# Designing a minibinder for a Toprim domain protein

The target was a Toprim domain-containing protein from a Micrarchaeota archaeon.

Target sequence: MQQSTKRGLGEKAKGDAPKRVAGKMHKGKLETLEKMFSSAESKVLLVEGKHDIAALRAVGVDARFVTANDTPERIAARLARTGESRVFLLLDFDREGLRKQQFFKAFLEEQGFSVETGFARKMRSLLGFTHAEEVERKYAVLKKKGELNGKNVR

Starting binder: EVSVVELESSEDSKEVLKLLDRAFDDSVSKEEKVKILKKLYKLQKSLGSRYVARADKPGEVEKRENLVLEGYALKVVRRKDGTILFNVYKDLDD

In silico complex, binder last:
Amino acid sequence: MQQSTKRGLGEKAKGDAPKRVAGKMHKGKLETLEKMFSSAESKVLLVEGKHDIAALRAVGVDARFVTANDTPERIAARLARTGESRVFLLLDFDREGLRKQQFFKAFLEEQGFSVETGFARKMRSLLGFTHAEEVERKYAVLKKKGELNGKNVR
Amino acid sequence: EVSVVELESSEDSKEVLKLLDRAFDDSVSKEEKVKILKKLYKLQKSLGSRYVARADKPGEVEKRENLVLEGYALKVVRRKDGTILFNVYKDLDD
């Protein structure tokens, strides 16, 4: 960590150090997200609707999707048909979405599923979305910031 | 309606355990497994429609087993304390 209030500035002979530190943070975030996106190929994801699926596929999330637009019992049946015990919730993070997450975690665990909520929380921490359908846009903005930062290298 | 049944010691429990063992026996034909799934589905319904919530401190899960066949899905959770939960789902819509 550098020592001034503008620590990213070139206070060293290495004129790239300030910009490289900002780019390294941004590059590390993108690498983490892309690893998460590719890891989803093995996952069963419960999402709110088809717009969420479209946004997730657009960023390379090629999971097995089940939508939560039915009765809980029918959703459980669709999840059971995957033959997988592990279900990843990727619902919205607004008030109603958080209520749905609590409900589905309890309900599906009672049905014998292993329910994961951390994947969505990690993705949200990196992208800042509230609604899962925003993932495509938020990821595009993040990528564009990285390109702009690269161009600001003199 | 989806039901989860926690087994207890009874005549029905013995029949269910026998059927579960056969459902996951690789030597049992797929045709016979379908008959077993249909029977488990009926037993689940006759035992009553209820959700069996795990206790606040449920027994540690030892094994999870799944069977998907001919529009049926069977999910079984076996715990180290010997309790078994099973649930049978039927694909009635599409």

All structures and binding outcomes here were computed predictions, not laboratory measurements.

## Round 1: A53R, R64A, A73G, Y89H

The binder carrying A53R, R64A, A73G and Y89H was predicted to bind far worse than the starting design, the first incumbent. It had no reliable pose. The original Tyr89 had covered target Ala76, Ala77 and Ala80 and hydrogen-bonded to Gln111, while binder Ala73 touched target Ala80 and binder Arg64 bonded to target Gly112's backbone. Several supports were probably weakened at once.

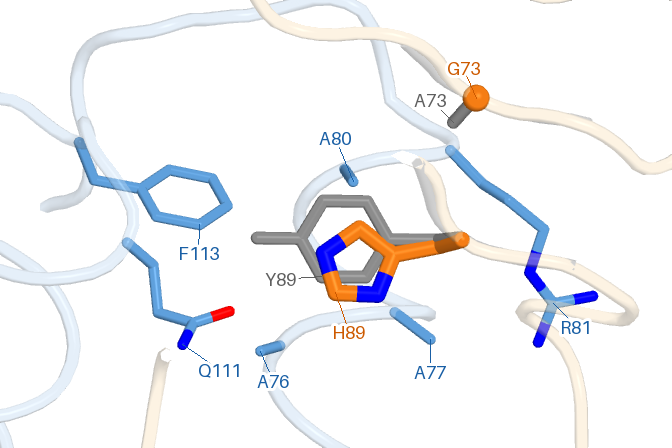
Y89H and A73G overlaid on the earlier pose near target Ala76, Ala77, Ala80 and Gln111, with old side chains gray, new ones orange and target residues blue. In every panel, a dashed line is a polar contact in that particular model; the text goes by what most predictions agree on, which may be fewer bonds.

## Round 2: K90A, D91G

With K90A and D91G, binding was expected to be comparable, and the incumbent stayed. Binder Lys90 had no stable contact to lose. Gly91 gave up the aspartate's salt bridge to target Arg81, against which binder Ala73 now packed. That bridge appeared dispensable.

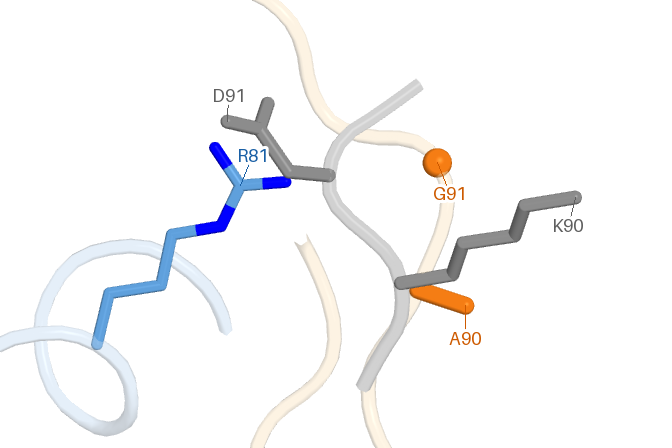
D91G and K90A, with target Arg81.

## Round 3: V2H, Y51M, N87Y

Put simply, V2H, Y51M and N87Y loosened predicted binding, and they were discarded. Binder Tyr87, on strand 4, gained packing against target Gln111 and Gly112. However, His2 lost the valine's contact with target Glu73, and Met51 lost a faint touch on target Glu110. These loop losses may have outweighed the gain.

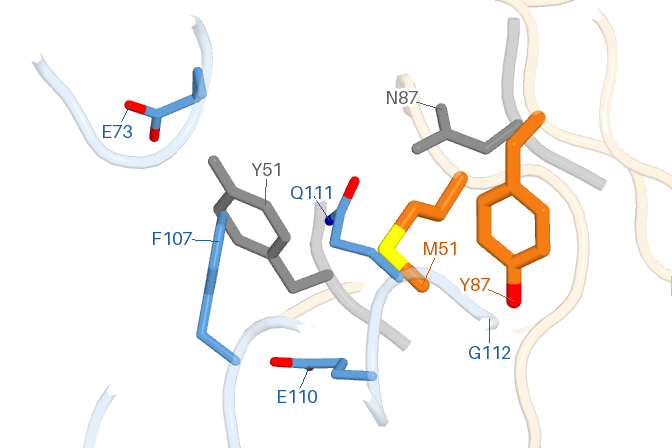
N87Y and Y51M, with target Glu73, Glu110, Gln111 and Gly112.

## Round 4: A53T, Y89D

Following A53T and Y89D, the complex showed severely impaired predicted binding and no dependable pose. Binder Ala53 had only grazed target Glu110, making position 89 the likelier cause. A short, charged aspartate is a poor substitute for a ring covering a helix's alanine methyl groups.

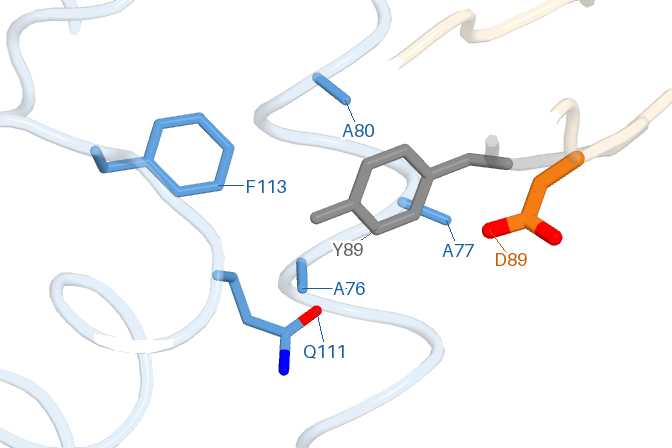
Y89D, with target Ala76, Ala77, Ala80 and Gln111.

## Round 5: K75M, D94K

The K75M, D94K variant was predicted to bind better and became the incumbent. On binder strand 3, Lys75 had packed against target Gly112 and Phe113, whereas Met75 lay against Ala80 and Phe113. A flexible, uncharged chain plausibly suited this nonpolar patch. Binder Lys94 lost the aspartate's salt bridge to target Arg81, although neither change was tested alone.

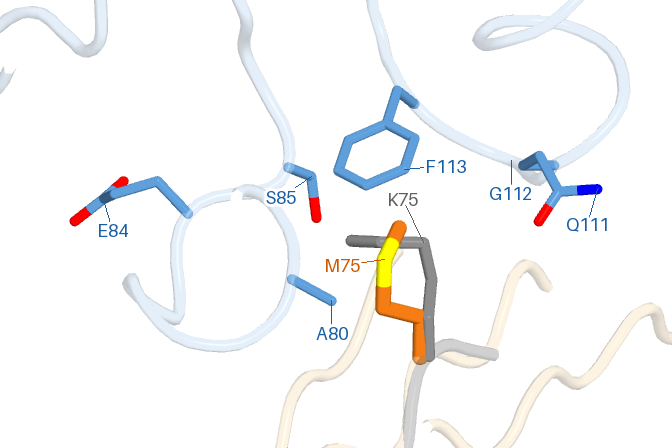
K75M, with target Ala80, Gly112 and Phe113.

## Round 6: V2E, R50E, R64V, A73G

With V2E, R50E, R64V and A73G, binding was likely to be far poorer, and no credible pose emerged. Binder Arg64, on strand 2, had packed against target Ser85 and Ser114 while donating a hydrogen bond to Gly112's backbone, which a valine side chain cannot do. Gly73 also removed a contacting methyl group, and Glu2 risked repelling target Glu110.

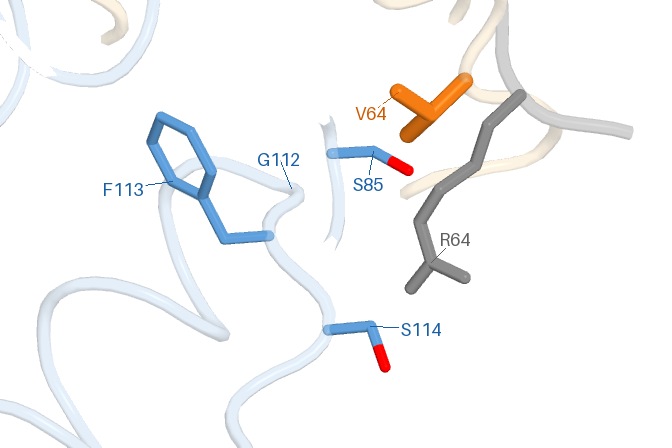
R64V, with target Ser85, Gly112 and Ser114.

## Round 7: R64F, M75K, N87S

In short, R64F, M75K and N87S greatly weakened predicted binding, leaving the pose uncertain. The starting binder had accommodated Lys75, so that reversion seemed an insufficient explanation. More probably, it mattered that binder Arg64 and Asn87, which had hydrogen-bonded to the backbones of target Gly112 and Gln111, were both replaced.

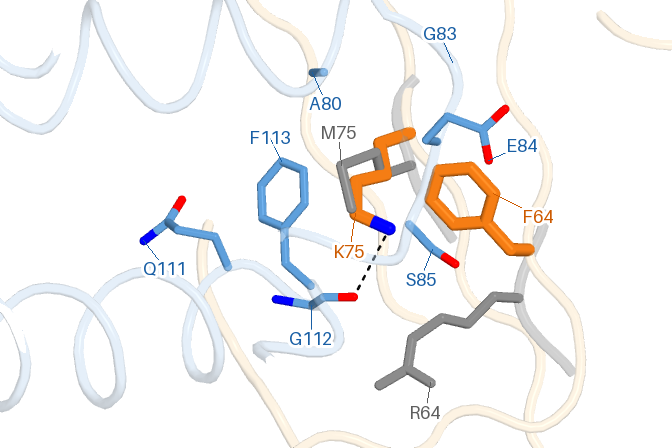
M75K and R64F, with target Ala80, Ser85, Gly112 and Phe113.

## Round 8: V2H, A73R, M75Y, Y89M

After V2H, A73R, M75Y and Y89M, modelled binding fell sharply, with no trustworthy pose. Binder Ala73 had fitted against target Ala80 and Arg81, where arginine would add bulk and like charge. Binder Met89 lacked tyrosine's ring and hydroxyl, and Tyr75 might have crowded target Phe113. These possible causes could not be separated.

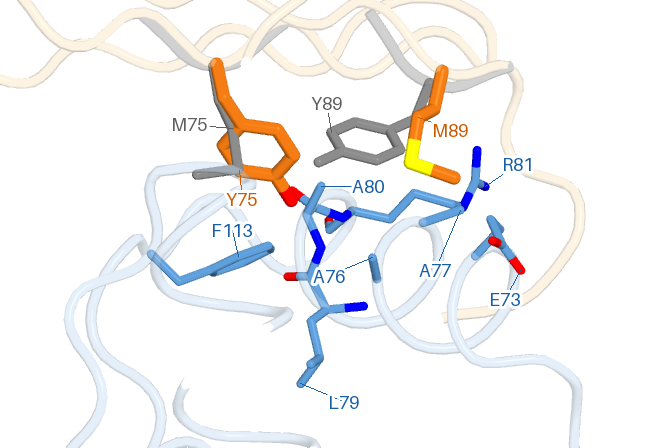
Y89M and M75Y overlaid on the earlier pose, with target Ala76, Ala77, Ala80 and Phe113.

## Round 9: K35E, P58E

The K35E, P58E variant was predicted to bind about as well as the incumbent, which was retained. Neither binder position, one in helix 2 and one in a loop, held a lasting target contact before or after. That probably explained why even a charge reversal mattered little.

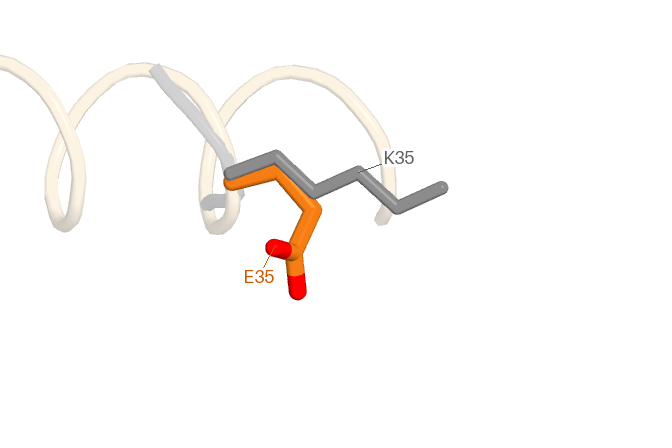
K35E, with no target residue near enough to be drawn.

## Round 10: V4T, D56P, N66V

With V4T, D56P and N66V, binding was expected to be better, and this variant became the incumbent. Binder Asn66 had hydrogen-bonded to target Gly83 and Ser85, whereas Val66 simply packed against both. Valine favors strands and costs less to remove from water, which may have compensated.

In the binder's loops, Thr4 newly brushed target Glu110 and Gln111, Pro56 brushed target Glu109, and Ala55 packed against that same glutamate. Binder Met75 lost its contact with target Ala80. The gain belonged to the changes as a group.

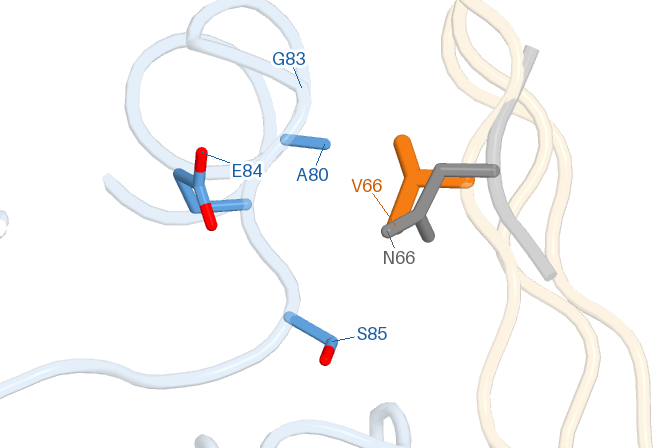
N66V, with target Gly83 and Ser85.

## Round 11: S3L, R64H, A73Q, K94F

Put simply, S3L, R64H, A73Q and K94F made predicted binding much weaker, with no convincing pose. Binder Ser3 and Lys94 had made no consistent contacts, so suspicion fell on the strands. His64 may have been too short to reach target Gly112, and Gln73 too large to fit against target Ala80.

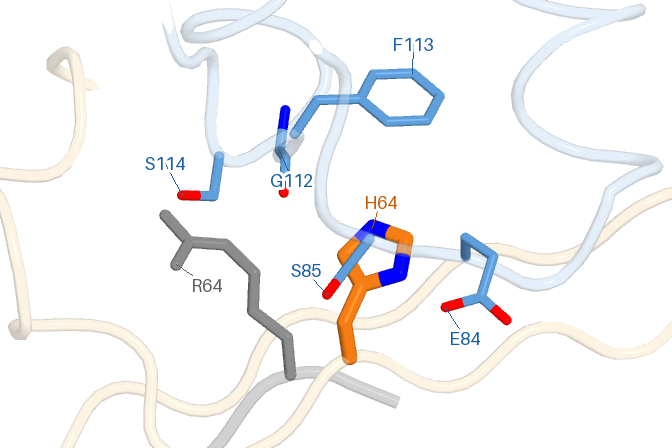
R64H, with target Ser85, Gly112 and Ser114.

## Round 12: P56I, A73K, V77A

Following P56I, A73K and V77A, computed binding was greatly impaired and the pose was unresolved. Binder Lys73 would bring a long, positive chain to the alanine's site beside target Arg81. Shortening binder Val77 probably also reduced packing against target Gly112, while the replaced Pro56 had made only slight contact.

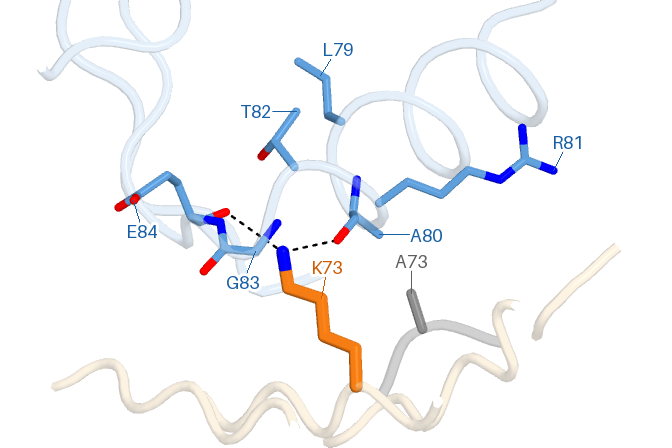
A73K, with target Ala80 and Arg81.

## Round 13: V77I, Y89A

The V77I, Y89A variant was predicted to bind far worse and could not be placed reliably. Binder Ile77 added only one carbon to the valine beside target Gly112. Ala89, by contrast, removed the ring covering the target's alanines and the hydroxyl available to Gln111, making it the stronger suspect.

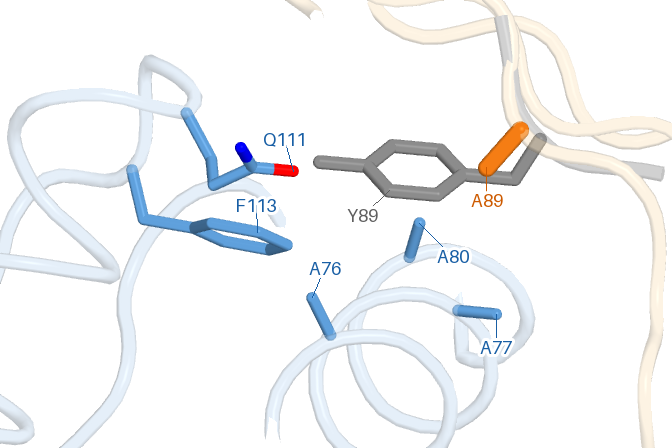
Y89A overlaid on the earlier pose, with target Ala76, Ala77, Ala80 and Gln111.

## Round 14: V68W, V77I, Y89S, D91E

With V68W, V77I, Y89S and D91E, binding was likely to be far poorer, and the pose was again uncertain. Binder Ser89 offered a hydroxyl without tyrosine's reach or surface. Binder Val68 and Asp91 had both lain against target Arg81. Glu91 preserved the charge, but the bulky Trp68 may have crowded the site.

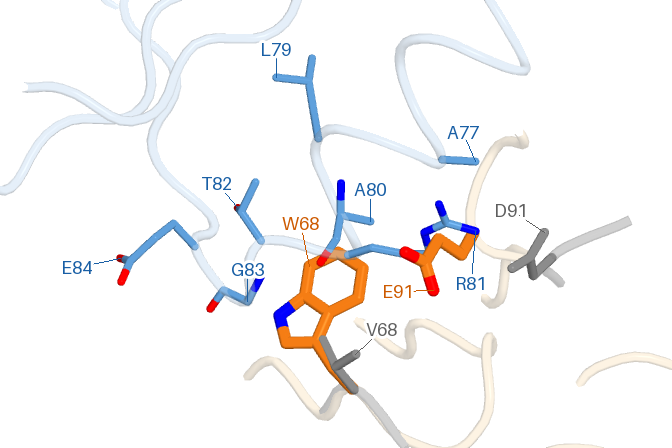
V68W and D91E overlaid on the earlier pose, with target Ala80 and Arg81.

## Round 15: R64H, V66I, M75F

In short, R64H, V66I and M75F sharply reduced predicted binding, leaving no clear pose. All three original binder residues had packed against target Ser85. Enlarging two may have overfilled that shared space, while histidine probably failed to keep arginine's bond to target Gly112.

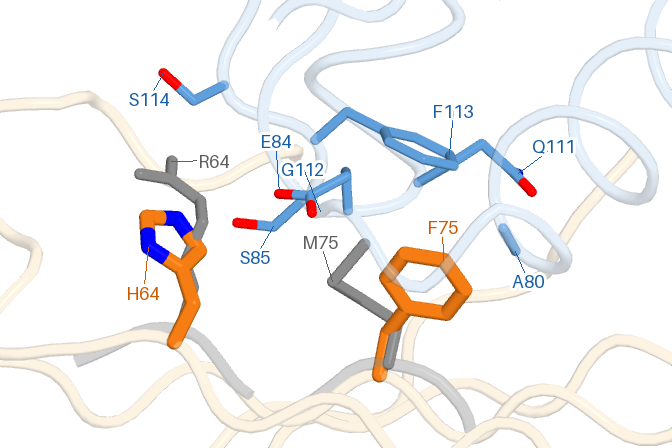
M75F and R64H overlaid on the earlier pose, with target Ser85, Gly112, Phe113 and Ser114.

## Round 16: E1M, V52P, P58E, L85Q

Following E1M, V52P, P58E and L85Q, the complex showed improved predicted binding, and the variant became the incumbent. Binder Glu1 had made no stable contact, but Met1 packed against target Glu73, perhaps helped by the removal of a like charge. Binder Gln85 newly grazed target Glu110 and Gly112. Binder positions 52 and 58 stayed out of steady contact, so contacts could not explain any contribution from them.

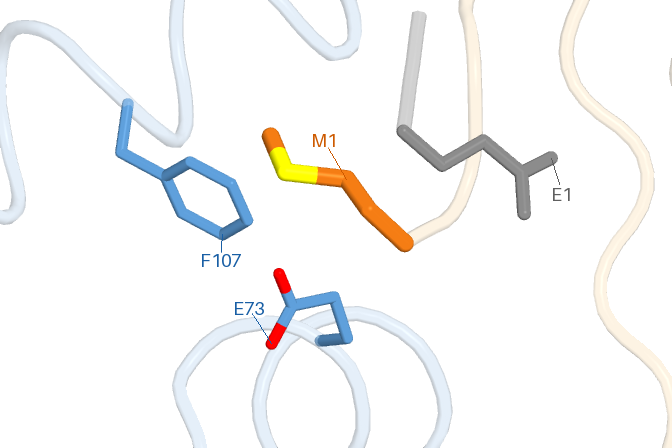
E1M, with target Glu73 and Phe107.

## The resulting design

The best design carried the changes from rounds 5, 10 and 16. It was predicted to bind far better than the start, with a confidently modelled interface.

Final binder: MVSTVELESSEDSKEVLKLLDRAFDDSVSKEEKVKILKKLYKLQKSLGSRYPARAPKEGEVEKREVLVLEGYALMVVRRKDGTIQFNVYKDLDK

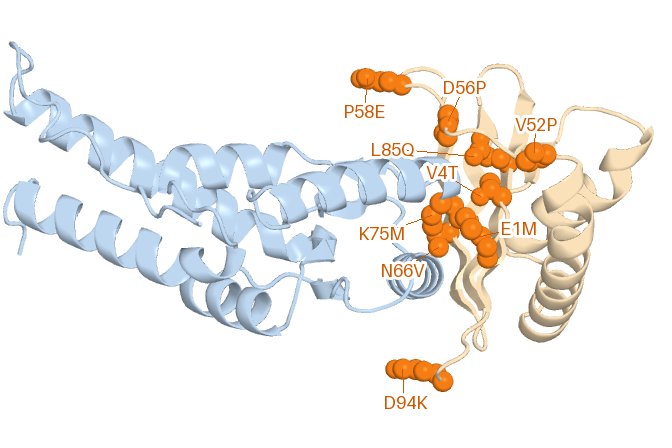
The whole final complex, with the target pale blue, the binder pale orange and side chains that differ from the start as orange spheres.

## What the target wants from a binder

The predictions favored a binder sheet laid across the target's Ala76–Arg81 helix and the loops around Gly83 and Gly112. Three binder residues stood out: Tyr89, covering the alanines and bonding to Gln111; a small Ala73 against Ala80 and Arg81; and a long Arg64 reaching Gly112's backbone. Every variant replacing any of them fared far worse, although each also carried other changes.

Around these, the predictions favored modest nonpolar side chains on the binder: Met75 against target Phe113, Val66 against Gly83 and Ser85, Val68 against Arg81, and Val77 against Gly112. At the edge, binder Met1 met target Glu73, while binder Thr4 and Asn87 hydrogen-bonded to target Glu110 and Gln111, respectively. Salt bridges to target Arg81 appeared individually expendable.

The changes to avoid, by these predictions, were replacing binder Tyr89 or Arg64, putting glycine or a long side chain at position 73 and, more tentatively, introducing aromatic bulk at positions 68 or 75.